# Reading a nanobody interface with a Streptomyces DUF3558 protein

The target is a DUF3558 domain-containing protein from Streptomyces. Its binding site combines a loop rich in proline and aspartate with the start of a helix.

Target sequence: MRLGTIARGLAPVAAALVGLGALGACSGDLSGEDDPSVNPGSGTAGSAQPGRYSGLPEPCGAVGDDTLRELLPGGDPEVYAGEPMVTYDTGRRVGCSWHLGAETGTHQLSVDLQRVISYDPGVSDDDQAELDFEERADEAGVPVGGADGGSAPPSDDPFAPRPLDGIGDVAFIDDRLTSTNPGERRAVTLAFRNANVLVTVQYTVSTTVADEDLDSGSLQQRAQTVARQLAEGFDS

Starting nanobody: QVQLQESGGGLVQPGGSLRLSCAASGDISNLFALGWYRQSPGKQRELVATIWSDGSTYHVYSVKGRFTISRENAKNAWYLQMNSLKPEDTGVYYCHAWFNRTGQSWGQGTQVTVSS

Folding the sequences together gives this model.
């Protein structure tokens, strides 16, 4: 794939051909189009194969109301509307967060969806997302790839991060308990990839009561329910 | 208090199969995960496979494709199906449960011997 071009999505842009050709590809192309791979180098016509998804869903509506009420029990209606993430480009990244505070503790949910763009003409957006996800999983210590040398066995601790089947193309979950004296906080992070989109679900519950035990099985199941809804939303 | 009891071990020839069972007595409603471990002669106990309460599983590389961990929902029982057994699979096999609250339970172990 040769970097060309770019750009040019809008018809007739006789005028646009002037400015954009110099910038090395619009639409997300900030770096020069380099060479090697090259290209007319700027980056647009020779660009990588596009990924399966060309946009991202609205994230605050992507989780069902009954699910939000289970994860954030007893909130007023405005809690369930969520707060959209501030982002520079909603075609590349969106997210939403929900927060329920109470005297006995807090519940927080966030979702983050990132559409990956490859800047290497030899690597598709889907393939770049696969590489990016493998790096994230490696940083978490999770053997999600089948590649030799890249996968290590998980810890003997069953609460350590682990892969999950049945959510997106590939997924893992991480579960951490922290003492907050006198209470506790459990943070569940579930990450998955669906083609060229990377998704992170983070569900954190804290309590101010020192003796309350935050149940891993329940919190992980709730995060998985959110992740399944997000994954299903790409294909509906 | 949960108690675990393994069964199904024995002597088998290379290439043969065994099915280990782990039966639990007591309340397992807050069980998070169950693992099978083995201790080979002269070695430390090592993980073989894990099954979590959500049904997900993990098998160590040396047994993947040959061993399968599973749970029978109706019986408070877990299994390790062992196929294509090799002499290096010889050891005492234990089941081990972790609970959502702090707490663990070990079985007493069952001997598996793979020999001509």
């Amino acid at each position: 794939m040769r970097l060309g071009t770019i750009a040019r999505g809008l018809a007739p842009v006789a005028a646009a051909l002037v400015g954009l050709g110099a910038l090395g590809a619009c639409s997300g192309d900030l770096s020069g189009e380099d060479d090697p791979s090259v290209n007319p180098g700027s980056g647009t016509a020779g660009s990588a194969q596009p990924g399966r998804y060309s946009g991202l869903p609205e994230p605050c509506g992507a989780v069902g109301d009954d699910t939000l009420r289970e994860l954030l029990p007893g909130g007023d209606p405005e809690v369930y509307a969520g707060e959209p993430m501030v982002t520079y480009d909603t075609g590349r990244r969106v997210g939403c967060s929900w927060h329920l505070g109470a005297e006995t503790g807090t519940h927080q949910l966030s979702v983050d969806l990132q559409r990956v763009i490859s800047y290497d003409p030899g690597v598709s957006d889907d393939d770049q997302a696969e590489l990016d996800f493998e790096e994230r999983a490696d940083e978490a210590g999770v053997p999600v790839g089948g590649a030799d040398g890249g996968s290590a066995p998980p810890s003997d601790d069953p609460f350590a991060p682990r892969p999950l089947d049945g959510i997106g193309d590939v997924a893992f979950i991480d579960d951490r308990l922290t003492s907050t004296n006198p209470g506790e906080r459990r943070a569940v992070t579930l990450a998955f990839r669906n083609a060229n989109v990377l998704v992170t679900v983070q569900y954190t519950v804290s309590t101010t009561v020192a003796d309350e035990d935050l149940d891993s099985g329940s919190l992980q199941q709730r995060a998985q329910t959110v992740a399944r809804q997000l994954a299903e939303g790409f294909d509906s | 208090q949960v108690q675990l009891q393994e069964s199904g071990g024995g002597l088998v020839q290379p290439g043969g199969s065994l099915r280990l069972s782990c039966a639990a007595s007591g309340d397992i409603s807050n069980l998070f995960a169950l693992g099978w471990y083995r201790q080979s002669p002269g070695k430390q106990r090592e993980l073989v496979a894990t099954i979590w309460s959500d049904g997900s599983t993990y098998h160590v590389y040396s047994v993947k494709g040959r061993f399968t961990i599973s749970r029978e929902n109706a019986k408070n029982a877990w299994y390790l199906q062992m196929n294509s057994l090799k002499p290096e699979d010889t050891g005492v096999y234990y089941c081990h449960a972790w609970f959502n609250r702090t707490g663990q339970s070990w079985g007493q172990g069952t001997q598996v011997t793979v020999s001509s």

Structures and outcomes alike come from computer prediction, with nothing measured in a laboratory. Numbering runs sequentially along each chain, without an antibody scheme. Below, residues numbered up to 102 are the nanobody's, and those from 150 onward are the target's. Each candidate is made from the running best and compared with it.

## Around the target's helix

Ser53 in CDR2 has no steady target contact. How would you characterise the effect of p.Ser53Phe on binding?

Favourable: predicted binding improves, and this candidate becomes the running best. Phe53 rests against Gly217, Gln220 and Gln221 on the helix. Glycine has no side chain, which probably leaves room for a flat ring.

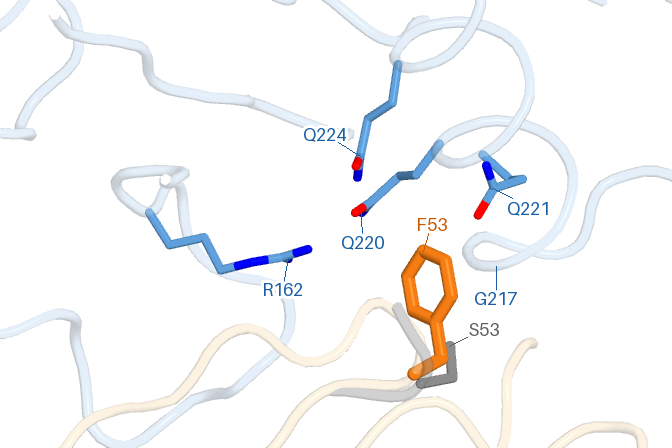
The p.Ser53Phe site, with the old side chain gray, the new one orange, and target residues including Gly217, Gln220 and Gln221 blue. The close-ups each come from a single predicted structure, whose polar contacts are dashed; the discussion ignores those that don't recur across predictions.

Phe53 lies on the helix, while Phe99 in CDR3 grazes Phe159. With p.Phe53Asn and p.Phe99Trp, is binding tightened or loosened?

Greatly loosened, by the prediction. Asn53 makes a backbone hydrogen bond to Gln221, and Trp99 has no steady contact. Arg101 gains Asp157 and Phe159, but Asn100 loses Asp215 and Gly217. A weaker hold on the helix may explain the drop.

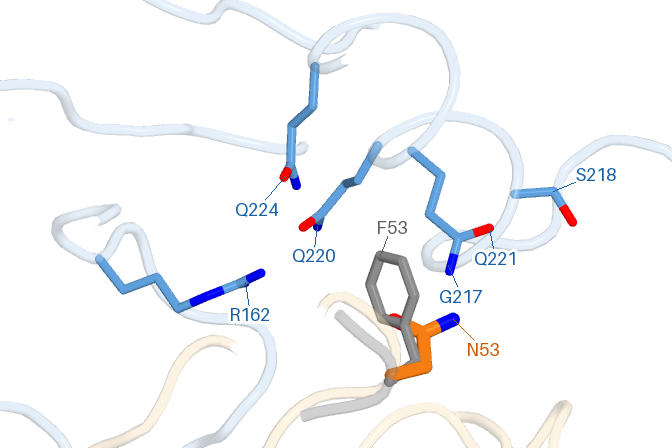
The p.Phe53Asn site with target Gly217, Gln220 and Gln221.

Leu34 in CDR1 makes no lasting target contact. Which ranks as the stronger binder, p.Leu34Met or the running best?

Neither; they look equivalent in the model, and Leu34 stays. Met34 also remains off the interface, which probably explains the tolerance, although Tyr58 loses touch with Pro153.

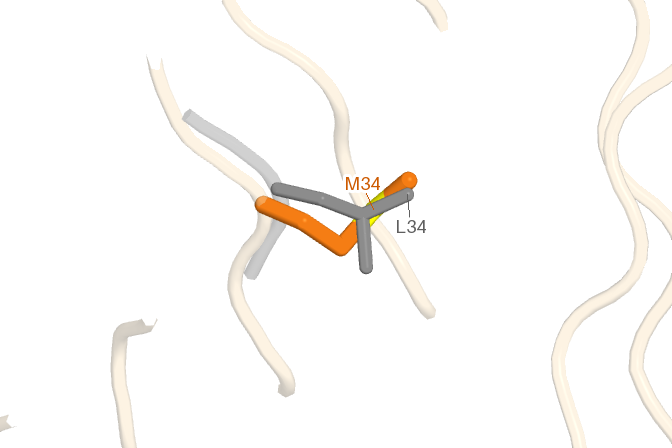
The p.Leu34Met site, with no target residue close enough to draw.

## The proline-rich loop and its neighbours

Tyr58 in CDR2 leans on Pro153, while Thr102 in CDR3 has no steady partner. What is the effect of p.Tyr58Ser with p.Thr102Arg?

Predicted binding improves, and both mutations are carried forward. Ser58 only brushes Ala152 and Pro153, while Arg102 forms a salt bridge with Asp157 and lies against Phe159. A long, positive side chain plausibly suits this acidic loop, though the pair cannot apportion credit.

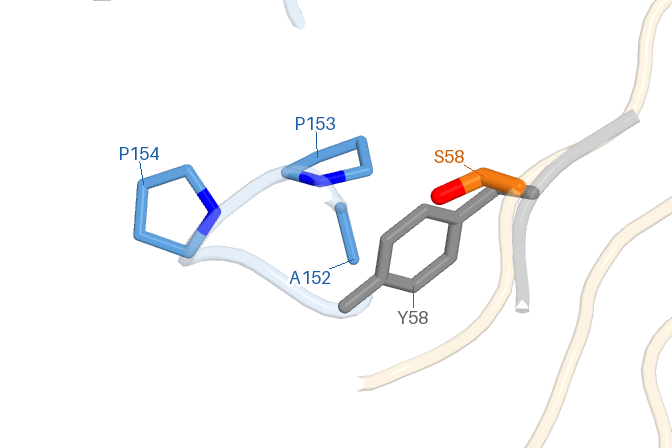
The p.Tyr58Ser site with target Ala152, Pro153 and Pro154.

Phe32 in CDR1 spans Pro158, Phe159, Ser216, Gly217 and Gln220, and Arg102 engages Asp157 and Phe159. Do p.Phe32Leu and p.Arg102His tighten or loosen binding?

They loosen it sharply in the model, which finds no reliable pose. Leucine may be too small to join loop and helix, and the shorter, mostly neutral histidine is unlikely to preserve the salt bridge.

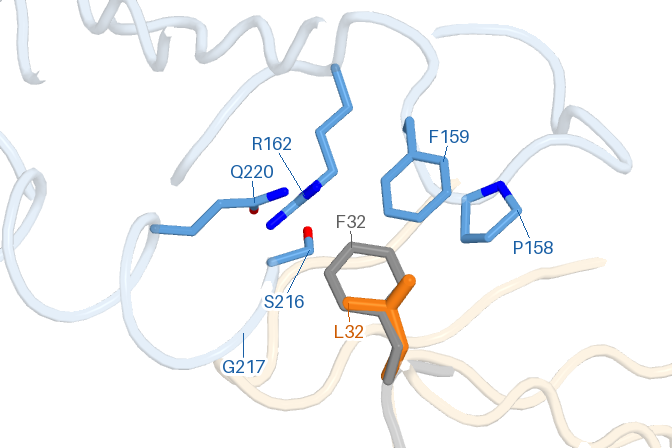
The p.Phe32Leu site with target Pro158, Phe159, Gly217 and Gln220.

Phe53 covers Gly217 and Gln220, and Trp98 in CDR3 covers Pro158 and Phe159. How does p.Phe53Leu with p.Trp98Phe rank against the running best?

The running best is predicted to bind far more strongly. Leu53 touches Gly217 and Gln221, Phe98 keeps only Pro158, and Asn100 adds a hydrogen bond to the Ser216 backbone. Both replacements are smaller and probably cover less surface.

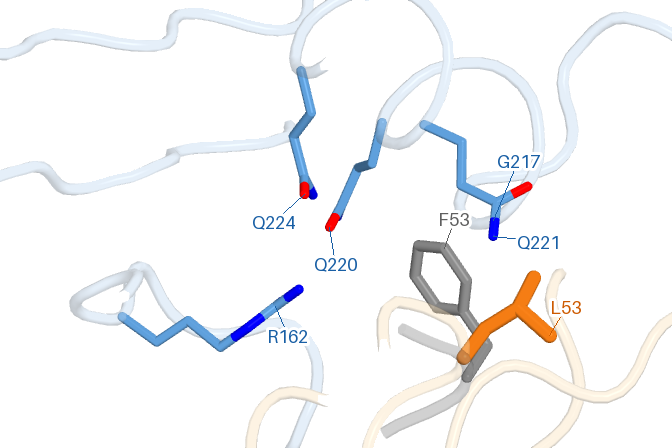
The p.Phe53Leu site with target Gly217, Gln220 and Gln221.

## Where CDR2 and CDR3 meet the target

Phe53 sits on Gly217 and Gln220, and Phe99 skims Phe159. How would you characterise p.Phe53Ser with p.Phe99Trp?

Very unfavourable: computed binding suffers badly. Ser53 hardly reaches Gly217, Trp99 grazes Asp215, and Asn100 loses its packing on Asp215 and its bond to Gly217. This undoes the earlier gain at 53, and the bulky tryptophan may also disturb CDR3.

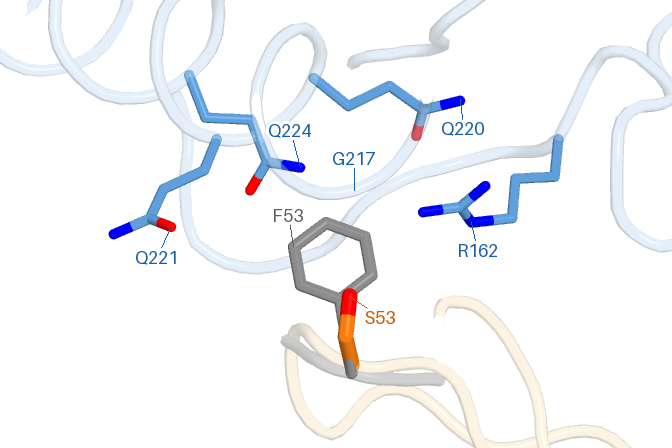
The p.Phe53Ser site with target Gly217, Gln220 and Gln221.

Trp52 in CDR2 hydrogen-bonds to the Pro158 backbone and lies against Pro158 and Arg162, while Phe99 brushes Phe159. With p.Trp52Asp and p.Phe99Trp, is binding tighter or looser?

Much looser, by the look of the prediction, and the pose is uncertain. Aspartate offers neither tryptophan's broad ring nor its hydrogen-bond donor, although Trp99 may share the blame.

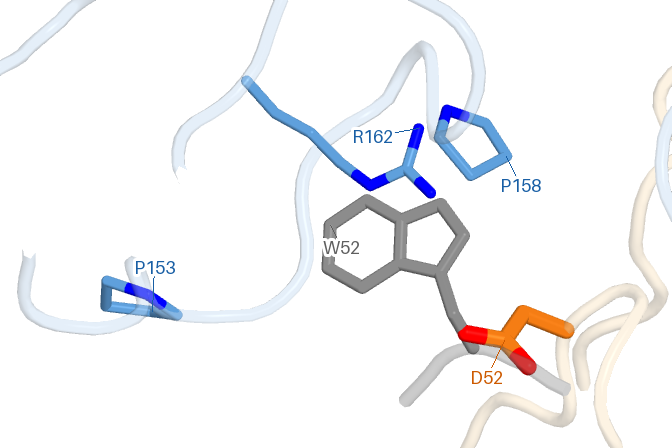
The p.Trp52Asp site with target Pro153, Pro158 and Arg162.

Asn100 in CDR3 hydrogen-bonds to Asp215 and the Gly217 backbone, near where Phe53 meets the helix. Which binds more strongly, p.Phe53Glu with p.Asn100Arg or the running best?

The running best, by a wide predicted margin; the candidate has no dependable pose. Arginine may be too long for the helix tip despite the nearby aspartate, and glutamate puts a charge where a ring packed.

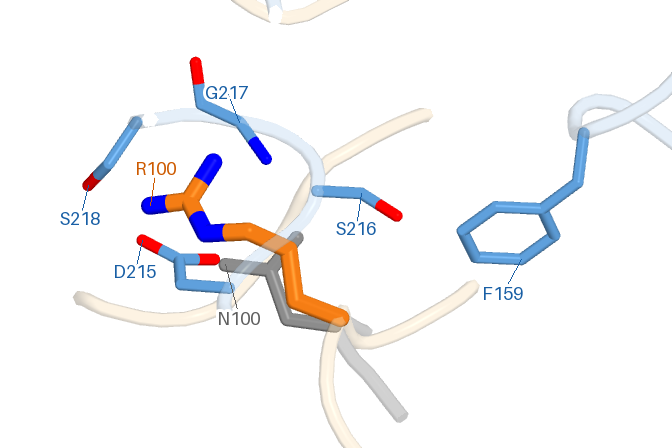
The p.Asn100Arg variant laid onto the earlier design's pose, with target Asp215, Ser216 and Gly217.

Phe53 contacts Gly217 and Gln220, with Phe99 at the edge of Phe159. What effect do p.Phe53Gln and p.Phe99Leu have?

Modelled binding suffers greatly. Gln53 only skims Asp215 and Gly217, Leu99 has no steady contact, and Asn100 again loses its Asp215 packing and Gly217 bond. Flexible, polar glutamine seems a poor substitute for the ring, though neither mutation is isolated.

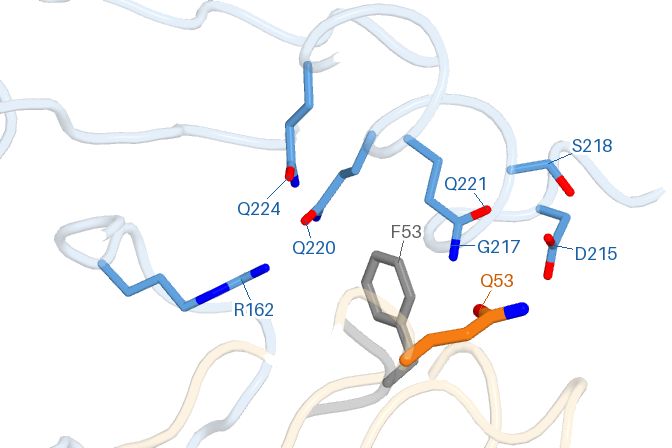
The p.Phe53Gln site with target Asp215, Gly217 and Gln220.

Ser58 lightly touches Ala152 and Pro153. Does p.Ser58Tyr tighten or loosen binding?

Seemingly neither, in the prediction, so Ser58 stays. Tyr58 rests on Pro154 without evident benefit. Because restoring tyrosine changes so little, Arg102 probably supplied the earlier pair's gain.

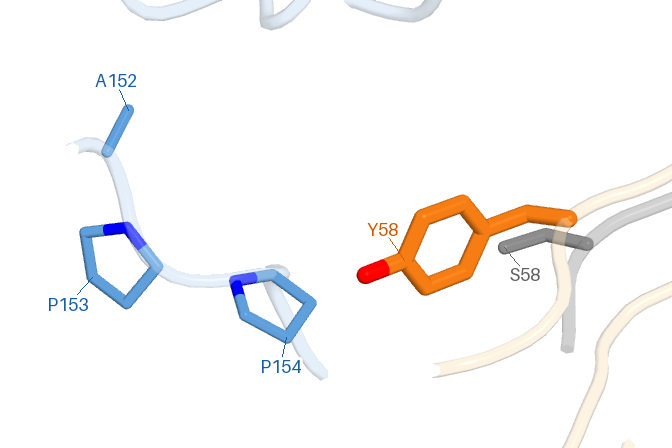
The p.Ser58Tyr site with target Ala152, Pro153 and Pro154.

## Across loop and helix

Phe32 joins the Pro158 loop to the helix, and Phe53 covers Gly217 and Gln220. Where does p.Phe32Leu with p.Phe53Gln rank?

Far below the running best in predicted binding, with no trustworthy pose. Removing both rings probably strips too much packing from around Gly217.

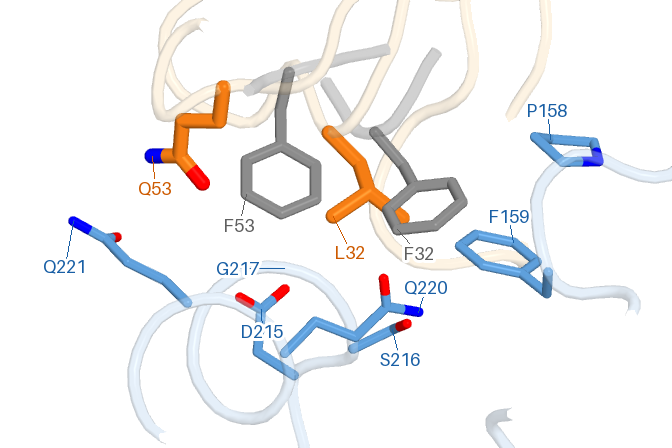
The p.Phe32Leu and p.Phe53Gln sites with target Pro158, Phe159, Gly217 and Gln220.

Phe53 lies on the helix, and Trp98 on Pro158 and Phe159. How would you characterise p.Phe53Ile with p.Trp98Arg?

Strongly unfavourable for computed binding, and the pose is unresolved. Branched isoleucine may fit poorly where a flat ring lay, while arginine brings charge to a nonpolar patch.

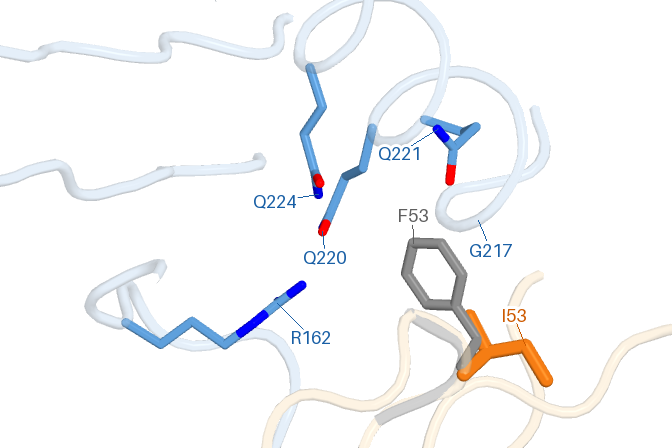
The p.Phe53Ile variant laid onto the earlier design's pose, with target Gly217, Gln220 and Gln221.

Ser56 in CDR2 hydrogen-bonds to Arg162, and Phe99 grazes Phe159. With p.Ser56Asn and p.Phe99Thr, is binding tightened or loosened?

Tightened, according to the model, and both mutations join the running best. Asn56 rests on Leu164 and hydrogen-bonds to the Asp165 backbone, while Thr99 still only brushes Phe159. The amide's longer reach may help, but a contribution from Thr99 cannot be excluded.

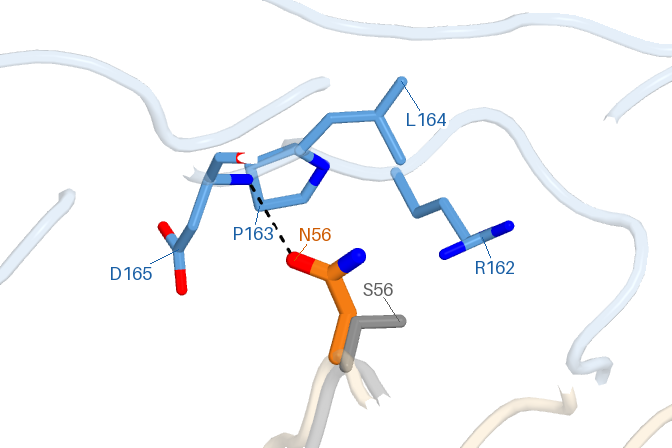
The p.Ser56Asn site with target Arg162, Leu164 and Asp165.

Phe32 spans loop and helix, and Arg101 in CDR3 now forms a salt bridge with Glu184. Which is stronger, p.Phe32Arg with p.Arg101Ser or the running best?

The running best is expected to bind much more strongly, and the candidate cannot be placed reliably. Charged arginine probably suits the Pro158 and Phe159 surface poorly, and serine cannot form the salt bridge.

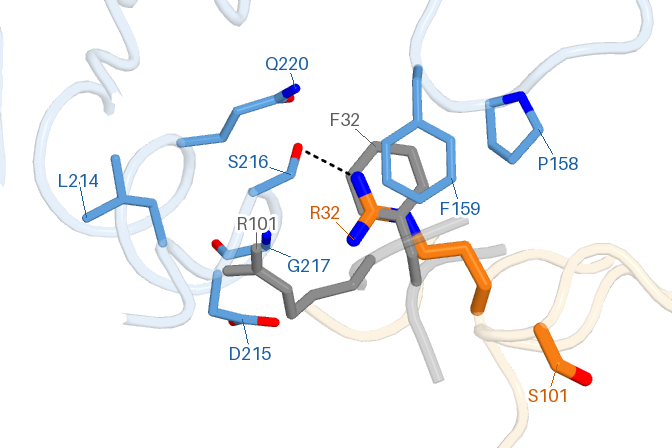
The p.Phe32Arg and p.Arg101Ser sites with target Pro158, Phe159, Gly217 and Gln220.

Asn100 bonds to Asp215 and Gly217, and Arg101 pairs with Glu184. What is the effect of p.Asn100Ser with p.Arg101Ser?

Neutral: predicted binding is essentially unaltered, and the running best stands. Ser100 keeps those hydrogen bonds, while Ser101 has no steady contact. The Glu184 bridge thus looks dispensable, pointing to p.Phe32Arg as the previous candidate's main problem.

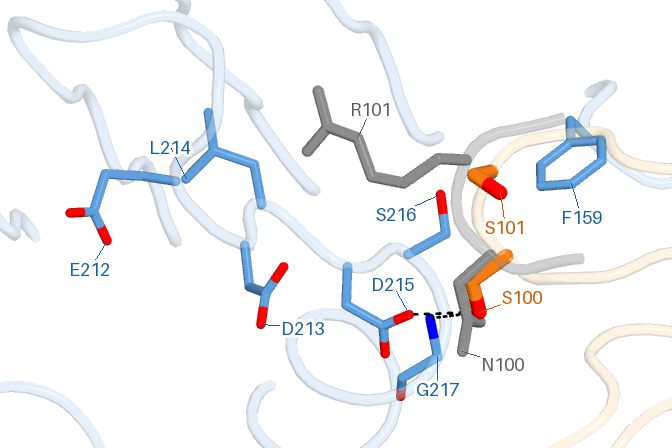
The p.Asn100Ser and p.Arg101Ser sites with target Asp215, Ser216 and Gly217.

Phe53 touches Gly217, Gln220 and Gln221, while Asp54 in CDR2 forms a salt bridge with Arg162 and a hydrogen bond with Gln224. Do p.Phe53Leu and p.Asp54Ile tighten or loosen binding?

They loosen it greatly in the prediction. Leu53 keeps only Gly217. Ile54 lies against Leu164, Gln220, Gln221 and Gln224, with a backbone hydrogen bond to the last, and Asn56 switches from Asp165 to Arg162. The new packing apparently cannot replace the ring and salt bridge together.

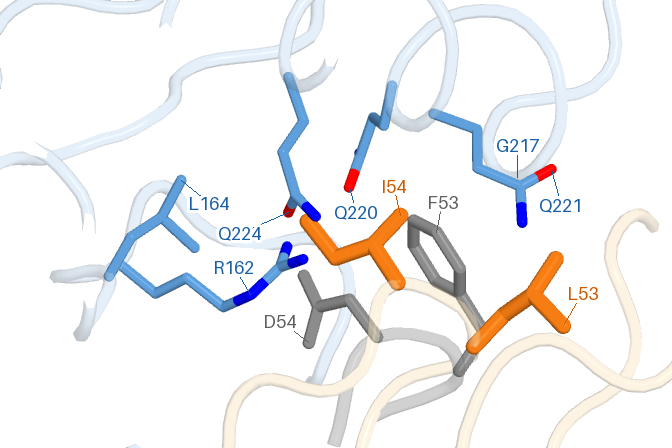
The p.Phe53Leu and p.Asp54Ile sites with target Arg162, Leu164, Gln220 and Gln224.

## The whole interface

The best design carries p.Ser53Phe, p.Ser56Asn, p.Tyr58Ser, p.Phe99Thr and p.Thr102Arg. Its predicted binding is far better than the start's, and its modelled interface is confident.

Final nanobody: QVQLQESGGGLVQPGGSLRLSCAASGDISNLFALGWYRQSPGKQRELVATIWFDGNTSHVYSVKGRFTISRENAKNAWYLQMNSLKPEDTGVYYCHAWTNRRGQSWGQGTQVTVSS

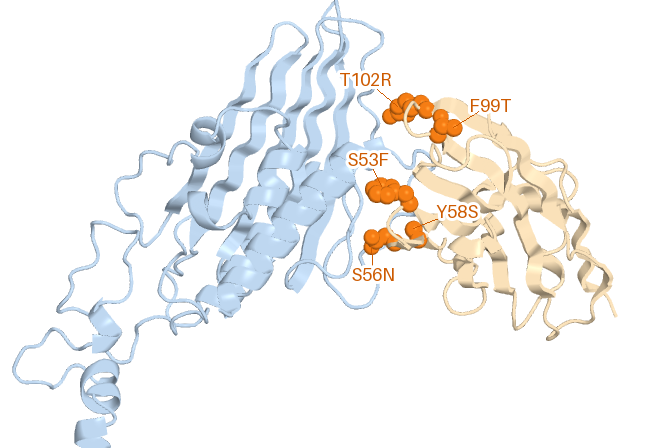
The final complex, with the target pale blue, the nanobody pale orange, and side chains that differ from the start as orange spheres.

The predictions favour an aromatic core: Phe32 joining loop and helix, Trp52 and Trp98 around the target's Pro158, and Phe53 over its Gly217. Around that core they favour Arg102 facing Asp157, Asp54 facing Arg162, and a small hydrogen-bonding residue, asparagine or serine, at 100. Asn56 and Thr99 are favoured as a pair, while positions 34, 58 and 101 tolerate the changes tried.

They disfavour smaller or charged replacements for the core rings, and arginine at 100. Most of that evidence comes from paired mutations, so the support for an individual side chain is clearest for Phe53.